# A minibinder against molybdenum cofactor cytidylyltransferase

The surface this binder covers on molybdenum cofactor cytidylyltransferase, from Actinomycetota, runs from a stretch of β-sheet, over the end of a helix and the loop after it, to a neighbouring helical segment. Its middle is largely nonpolar, with charged side chains on either flank.

Target sequence: MVEASGAYGGDVSAVVLAAGAARRFGGGKLLAEVGGRPLIHHALLNLADAPVGETIVVVGAGAEGIREACKAFEVRVVENPEWAAGQSTSVRAGILACGPEARAVVVLLGDQPFVGKEAIKKLIAAFEGGARVAVATYGGRRRNPVLFAREAWPLLVEELSGDEGARSVLRRHPGIVVEVPCDGVAEPTDVDTREDLENLGGMHQEGHQYKIKRKEEMP

Starting minibinder, 67 residues: MKLPIKEALEEFVRRGLLGVKPGSVYTLPDQRPMAQNLLIMIAGYTPEEVASPENVEAILRAIEELR

Predicted structure:
């Protein structure tokens, strides 16, 4: 295999799903502030030093606001106008937007503020060891993030439908899944309700655990 | 014997895998990577082939013609 040309960076891309309406939250979830920043900023800060060559944020509901919030980061924003037809359309949009030199994709959720580079490193190590699909586990339970080698991408693009997320592939194809324990290096807590957000506000410490680097603008 | 780039992209549009019209998910510049990935995934191209300057130009031209 020939190394990538460098147009989109290294061998692994990250896709952050941020297209949903957040109906259980009452809308605007990813822009609601925790520790003085929008919720989605916490997810993106955790990716800033991750060993990925690019980060793609898939937006849909509330796309304008989320795009604006992403301007502080070196990310590519992809709008999915079909977001209302289900999460599967956002997964597909993100996968297809990855650079052609990417050999794997890590799929993450924009509402999980404590998943960062250490979990991603572990998944990439499993990929480098031959895993076609690597899933983070916490207390033995499969959660996000999930890494898919490029040869597994047809499963995400062609088999998902409706509200199915990337993890639906795992149940249908158990023979290619490698579980990667991430206990102690990430916290898979997500934010679904206003109460979840309020509980989270007491846990955040600005600047701690995060690295903010200004990067060159991409052409 | 894989399809030439233009014919492959026409097929992807026909099948609803690639959107090139106003209001589609896949607008330029995002359409180039999407076309490249579909060529690799479905039409048998390699990453090296779809990244070559000649094929990038052919992809962009075909996308513009399909609009």
């Amino acid at each position: 295999m020939v190394e990538a040309s460098g147009a989109y960076g290294g061998d692994v891309s990250a896709v952050v799903l941020a297209a949903g309406a957040a109906r259980r939250f009452g809308g605007g979830k990813l822009l609601a502030e925790v520790g003085g920043r929008p919720l989605i900023h916490h997810a993106l800060l955790n990716l800033a030093d991750a060993p990925v060559g690019e980060t793609i944020v898939v937006v849909g509901a509330g796309a304008e606001g989320i795009r604006e919030a992403c301007k502080a980061f070196e990310v590519r924003v992809v709008e999915n106008p079909e977001w209302a037809a289900g999460q599967s359309t956002s997964v597909r949009a993100g996968i297809l937007a990855c650079g052609p030199e990417a050999r794997a994709v890590v799929v993450l959720l924009g509402d999980q503020p404590f998943v960062g580079k250490e979990a991603i490193k572990k998944l990439i190590a499993a990929f480098e060891g031959g895993a076609r699909v690597a899933v983070a586990t916490y207390g033995g339970r499969r959660r996000n993030p999930v890494l898919f080698a490029r040869e597994a991408w047809p499963l995400l693009v062609e088999e998902l439908s409706g509200d199915e997320g990337a993890r639906s592939v795992l149940r249908r194809h158990p023979g290619i899944v490698v579980e990667v324990p991430c206990d102690g290096v990430a916290e898979p807590t997500d934010v679904d309700t206003r109460e979840d957000l309020e509980n989270l506000g007491g846990m955040h410490q600005e600047g701690h655990q995060y690295k903010i680097k200004r990067k060159e603008e991409m052409p | 014997m894989k399809l030439p780039i233009k014919e492959a992209l026409e097929e992807f549009v026909r099948r609803g895998l690639l959107g090139v019209k106003p209001g589609s998910v896949y607008t330029l510049p995002d359409q180039r990577p999407m076309a490249q990935n579909l060529l690799i995934m479905i039409a048998g191209y390699t990453p090296e082939e779809v990244a070559s300057p000649e094929n990038v130009e052919a992809i962009l031209r075909a996308i513009e013609e399909l609009r």

Every structure and every effect on binding described here is a computed prediction, unmeasured and possibly mistaken.

The binder lays its second helix across this surface. At one end, its Asp30 pairs with target Arg76, while Val25, in the preceding loop, rests on target Glu79 and Pro81. Binder Pro33, Met34, Asn37 and Leu38 gather around target Leu96 and Ala97. Binder Gln36 meets target Pro100, and binder Met41 reaches target Pro154 and Val157. Each round makes one or two replacements in the current lead, the best design so far, which at first is the starting design.

## The binder's loops and both ends of helix 2

Round 1 makes S24K in a binder loop, and the variant ranks about level with the current lead. Ser24 has no lasting contact with the target, and the lysine only grazes target Pro81 and Glu82. An exposed, flexible charge probably gains little from an acid it never properly pairs with. Serine stays.

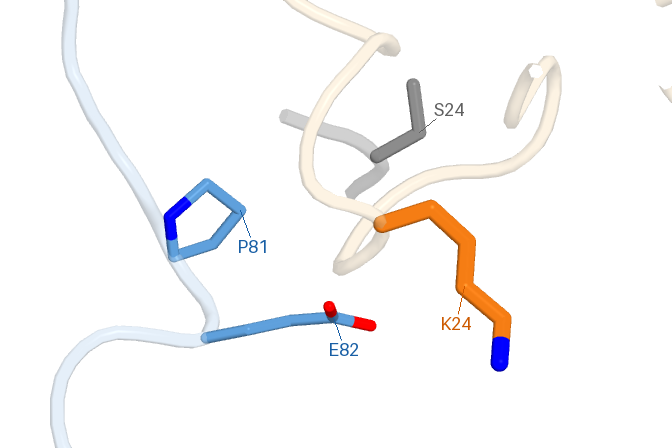
S24K beside target Pro81 and Glu82, with the old side chain gray, the new one orange and target residues blue, as in all the close-ups. These views use one predicted model apiece and draw its polar contacts as dashes; the discussion ignores those that don't recur across predictions.

Round 2 combines L17Y, in a loop, with M41V, in helix 2. The pair scores below the current lead. Leu17 had brushed target Leu96 and Met41 had lain against target Pro154 and Val157, but the variant cannot be placed reliably. Short, β-branched valine may lack the reach and suit the helix poorly, though the tyrosine could also be responsible.

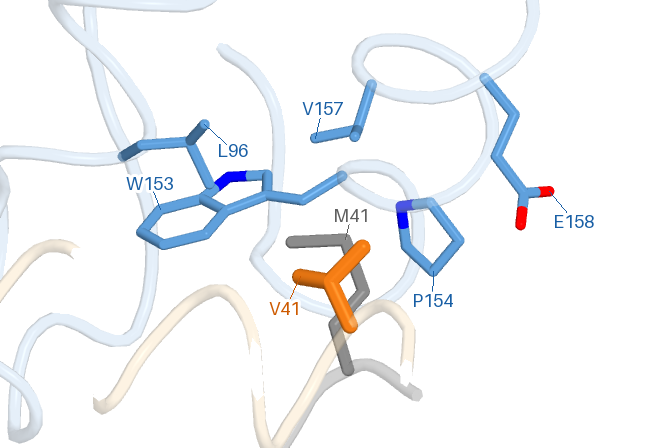
M41V with target Leu96, Trp153, Pro154, Val157 and Glu158.

With D30Y, near the start of helix 2, round 3 ranks lower than the current lead. Tyrosine cannot reproduce the aspartate's salt bridge to target Arg76. Losing that charge pair is the likely cause, although there is no dependable model of where the ring goes.

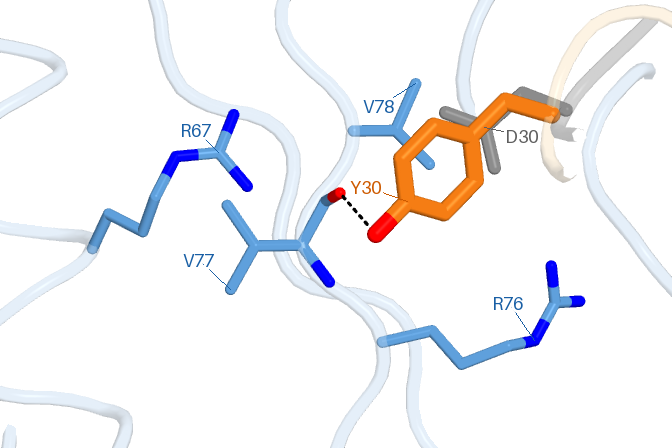
D30Y near target Arg67, Arg76, Val77 and Val78.

## The first turns of helix 2

Round 4 introduces P33V, which scores far above the current lead and takes its place. Both side chains sit on target Ala97. Elsewhere, binder Arg15 gains a salt bridge to target Glu158, and binder Met34 loses its backbone hydrogen bond to target Leu96. The local contacts hardly explain so large a change. A plausible reason lies in the helix itself: proline lacks an amide hydrogen, and valine restores one for helical hydrogen bonding.

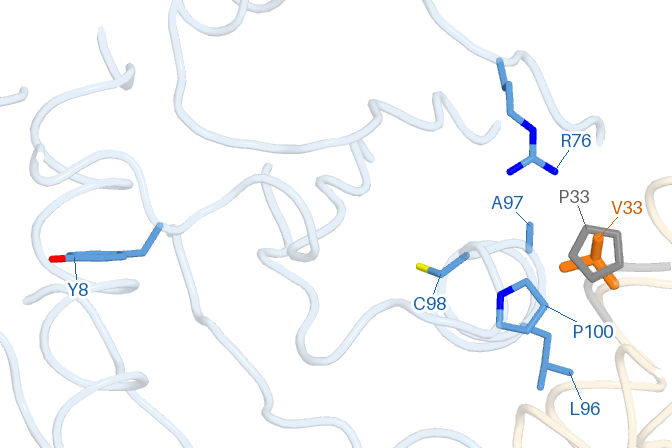
P33V with target Arg76, Leu96, Ala97, Cys98 and Pro100 among the surrounding residues.

P29E, a turn earlier, ranks higher than the current lead in round 5 and is carried forward with Val33. Neither proline nor glutamate holds a steady contact with the target here, so the contacts offer no explanation. The effect may come through the helix's conformation or through longer-range electrostatics.

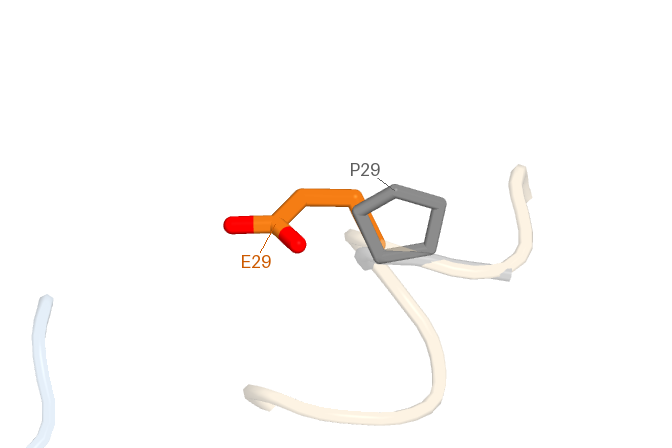
P29E, with no target residue close enough to be drawn.

## The central patch and its helical flank

In round 6, N37F in the middle of helix 2 scores far below the current lead. Asn37 hydrogen-bonds to the backbone of target Leu96 and Cys98 and to target Arg150, while also leaning on Leu96. Phenylalanine can make none of those hydrogen bonds and is probably too bulky for the space. No trustworthy bound arrangement emerges for the variant.

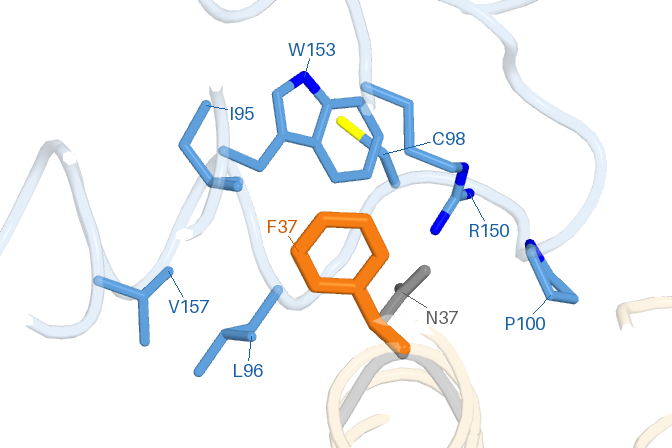
N37F laid onto the earlier design's pose, among target residues including Leu96, Cys98, Pro100 and Arg150.

Round 7 tries M41L, and the design ranks lower. In the current lead, Met41 spans target Trp153, Pro154 and Val157, whereas leucine keeps Trp153 and Pro154 but misses Val157. Both residues are hydrophobic, which suggests that methionine's longer, unbranched chain is what fits this patch.

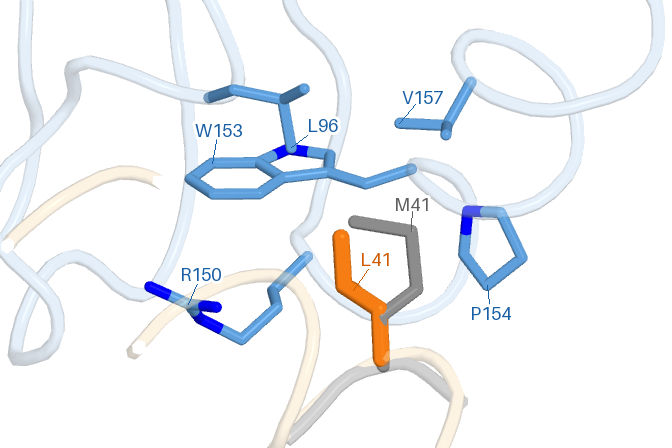
M41L facing target Leu96, Arg150, Trp153, Pro154 and Val157.

The helix 2 replacement in round 8, L38W, scores below the current lead. Leu38 nestles against target Leu96, but tryptophan finds no stable partner. Binder Phe12 now meets Leu96 and binder Leu17 meets target Arg92, so the interface may be shifting to accommodate an oversized ring.

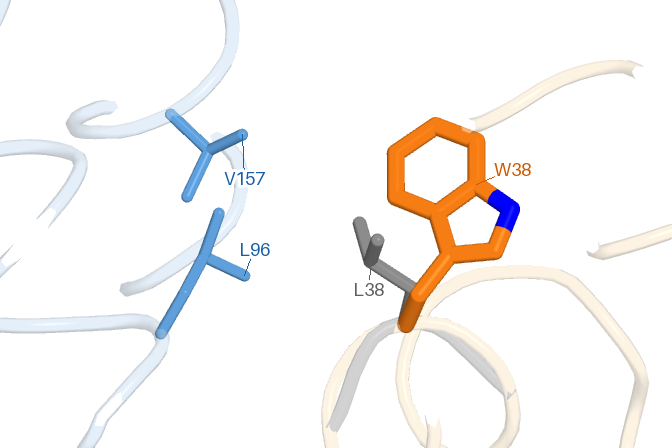
L38W beside target Leu96 and Val157.

Round 9 pairs I40L with I42Y, late in helix 2, and the ranking is essentially unchanged. Leu40 keeps the isoleucine's contact with target Pro100 but loses Arg150. Where Ile42 only skimmed target Glu158, Tyr42 hydrogen-bonds to it and lies against it, Pro154 and Val157. Binder Asn37 also stops packing against target Leu96. Gains and losses may cancel, and neither replacement is kept.

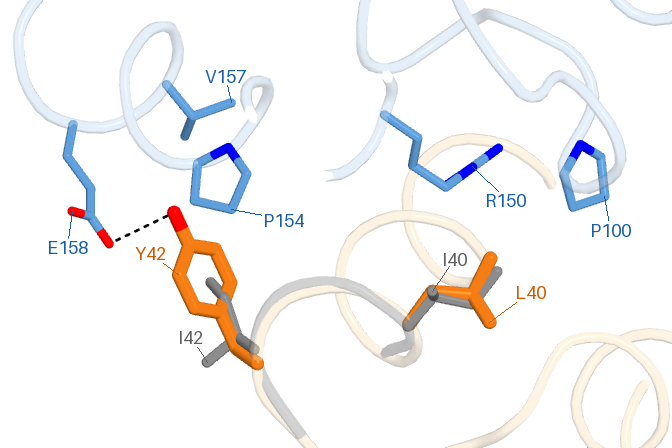
I40L and I42Y with target Pro100, Arg150, Pro154, Val157 and Glu158.

## The two edges of the site

V25I adds a single carbon to a loop side chain in round 10, and it ranks lower than the current lead. Isoleucine rests on target Glu79 and Pro81 just as valine does, so the contacts leave the drop unexplained. Perhaps the loop sits better over the smaller residue.

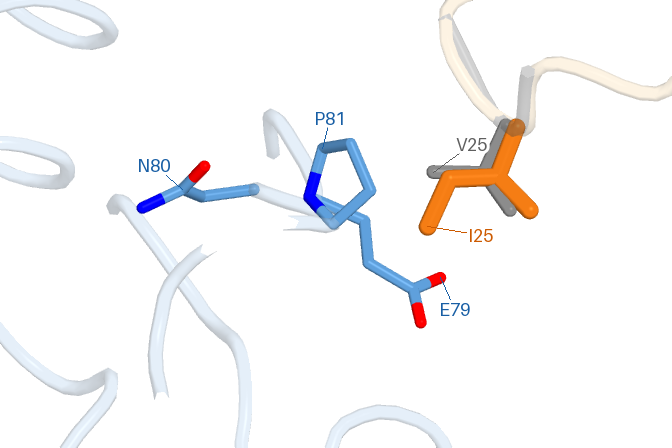
V25I against target Glu79, Asn80 and Pro81.

Round 11 makes M41E, which scores far below the current lead. Glutamate retains target Trp153 and Pro154 and even forms a salt bridge with target Arg150, but it gives up Val157, as leucine did. The new charge pair apparently cannot repay that loss and the cost of putting a carboxylate against nonpolar surface.

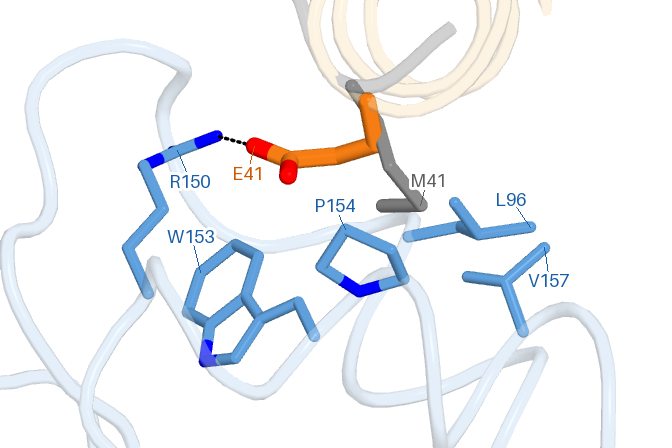
M41E among target Leu96, Arg150, Trp153, Pro154 and Val157.

V25E and D30K come together in round 12 and rank far lower than the current lead. The model gives no reliable placement, leaving only the old contacts to reason from. An acid replaces the valine beside target Glu79, and a base replaces the aspartate paired with target Arg76. Either could cause repulsion, and their effects cannot be separated.

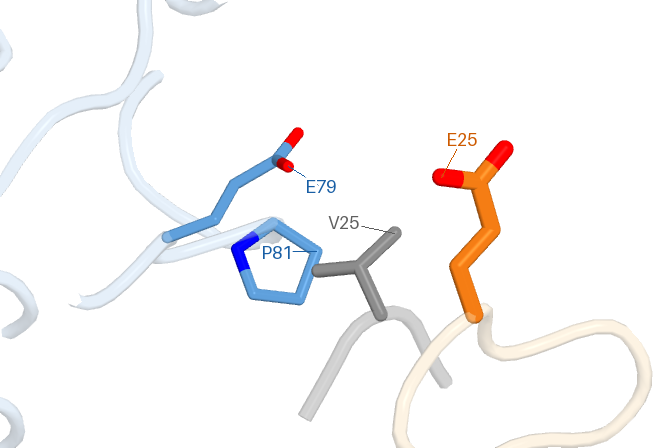
V25E next to target Glu79 and Pro81.

## Around target Leu96 and Ala97

Round 13 puts V33D into helix 2, and the variant scores far below the current lead. Aspartate keeps valine's contact with target Ala97 and adds a salt bridge to target Arg76, so the contacts alone would suggest a gain. A carboxylate may be costly to strip of water here, and it also crowds more negative charge next to the binder's own Glu29 and Asp30.

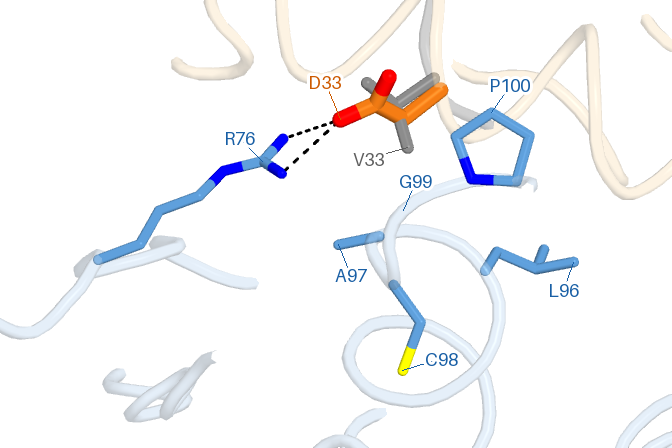
V33D with target Arg76 and the stretch from Leu96 to Pro100.

The longer acid of V33E, in round 14, ranks far lower than the current lead. Valine's seat on target Ala97 gives way to a complex too uncertain to interpret. Glutamate is generally comfortable in helices, so the two acids together point to negative charge as the problem at this position.

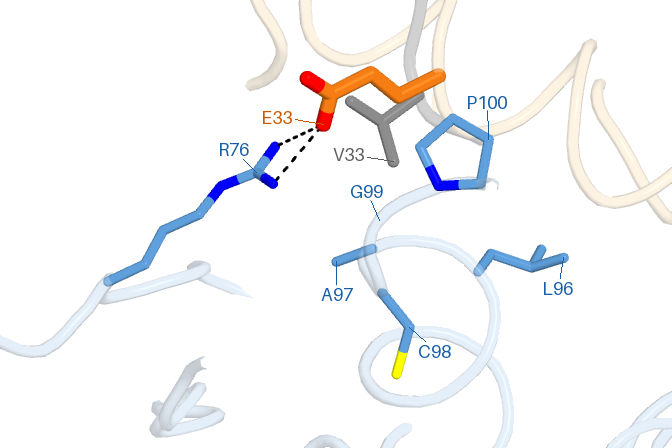
V33E near target Arg76, Leu96, Ala97, Cys98, Gly99 and Pro100.

Round 15 joins L17I to L38A and scores far below the current lead. Ile17 remains marginal, grazing target Arg92 as well as Leu96 and Val157, while Ala38 scarcely reaches the Leu96 that leucine covered. Binder Gln36 and Ile40 both lose target Pro100, although binder Lys21 gains a salt bridge to target Glu82 and binder Tyr26 meets target Asn80. A gap at position 38 is the likelier cause, but neither replacement is tested alone.

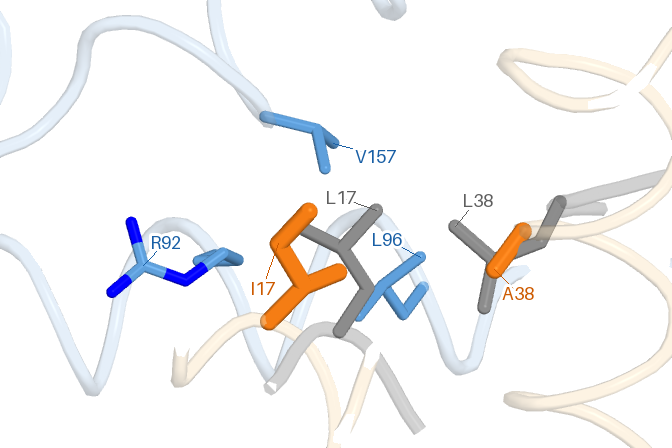
L17I and L38A with target Arg92, Leu96 and Val157.

L17E, in round 16, scores about the same as the current lead and is not retained. Leucine's faint contacts with target Leu96 and Val157 are exchanged for a backbone hydrogen bond to target Arg92, and binder Arg15 loses its salt bridge with target Glu158. Tolerance of so different a residue suggests that this loop position is peripheral.

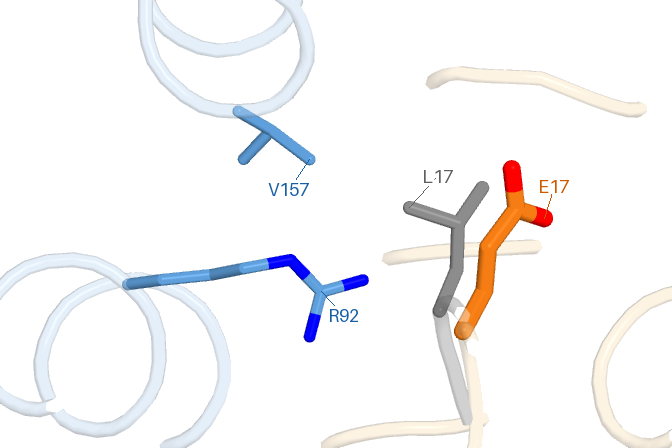
L17E near target Arg92 and Val157.

## Either side of target Pro100

In round 17, I40Y and M41F place adjacent aromatic rings on helix 2, and the design ranks far lower than the current lead. Ile40 had packed against target Pro100 and Arg150, and Met41 against target Trp153, Pro154 and Val157. The variant has no convincing docked structure. The rigid rings may keep the helix from settling, though either one might be enough to do so.

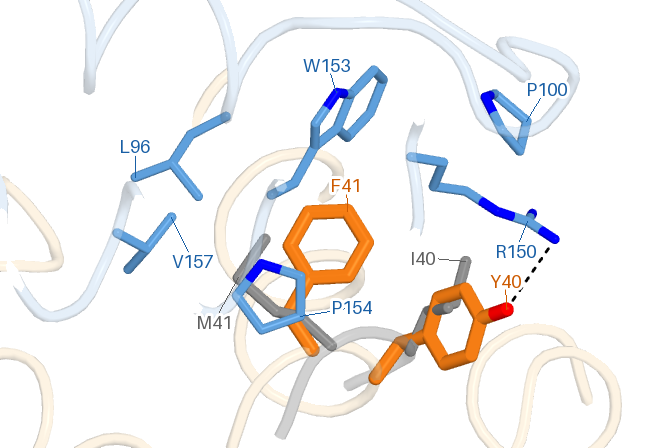
I40Y and M41F with target Leu96, Pro100, Arg150, Trp153, Pro154 and Val157.

Round 18 combines V33R in helix 2 with A51T in helix 3. It scores above the current lead, and both replacements are kept. Where valine touched target Ala97, arginine lies along target Arg76, Ala97 and Cys98, hydrogen-bonds to the Ala97 backbone and forms a salt bridge with target Glu54. These contacts may outweigh the nearby positive charge of Arg76, and the presence of Glu54 fits the poor showing of both acids at this position.

Thr51 reaches target Pro100, whereas alanine had no steady contact. Binder Glu29 now forms a salt bridge with target Arg76, and binder Asp30 settles against target Val78. Both replacements add contacts, so neither can take sole credit.

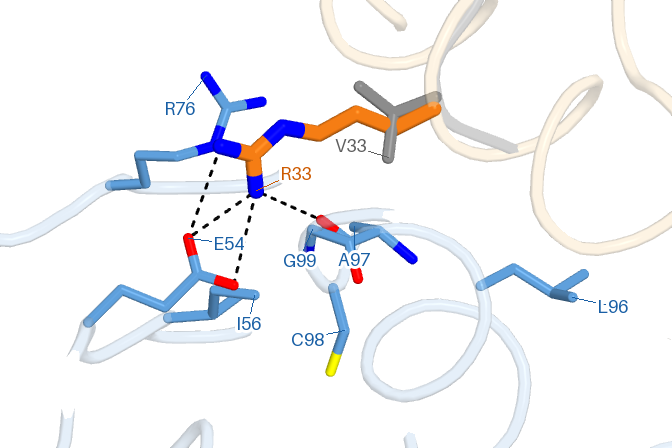
V33R among target Glu54, Ile56, Arg76 and Leu96 through Gly99.

## The interface as a whole

The best design overall comes from round 18. It carries P29E, P33R and A51T relative to the start, ranks far higher than that design, and has a confidently predicted interface.

Final sequence: MKLPIKEALEEFVRRGLLGVKPGSVYTLEDQRRMAQNLLIMIAGYTPEEVTSPENVEAILRAIEELR

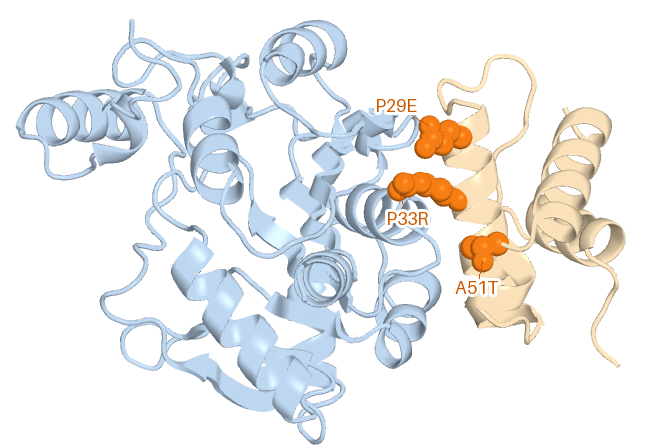
The whole final complex, with the target pale blue, the binder pale orange and the side chains that differ from the start as orange spheres.

The predictions favor a helix laid across target Leu96 and Ala97, with closely fitted side chains at its center. Binder Met34 and Leu38 supply nonpolar cover, while Asn37 provides a small polar group for the target's backbone and Arg150. At binder position 41, flexible methionine is preferred for spanning target Trp153, Pro154 and Val157. Binder Gln36, Ile40 and Thr51 surround target Pro100.

Toward the sheet, the models favor a compact valine at binder position 25 and acids at 29 and 30, facing target Arg76. Position 33 does well with valine or, alongside Thr51, with an arginine that reaches target Glu54. Binder positions 17 and 24 appear more permissive.

For predicted binding, the things to avoid are proline or an acid at 33, an acid or a shorter branched residue at 41, loss of the acid at 30, and bulky rings at 37, at 38, or at 40 and 41 together. A new salt bridge is not enough on its own: the favored side chain also suits the shape and polarity of the surface around it.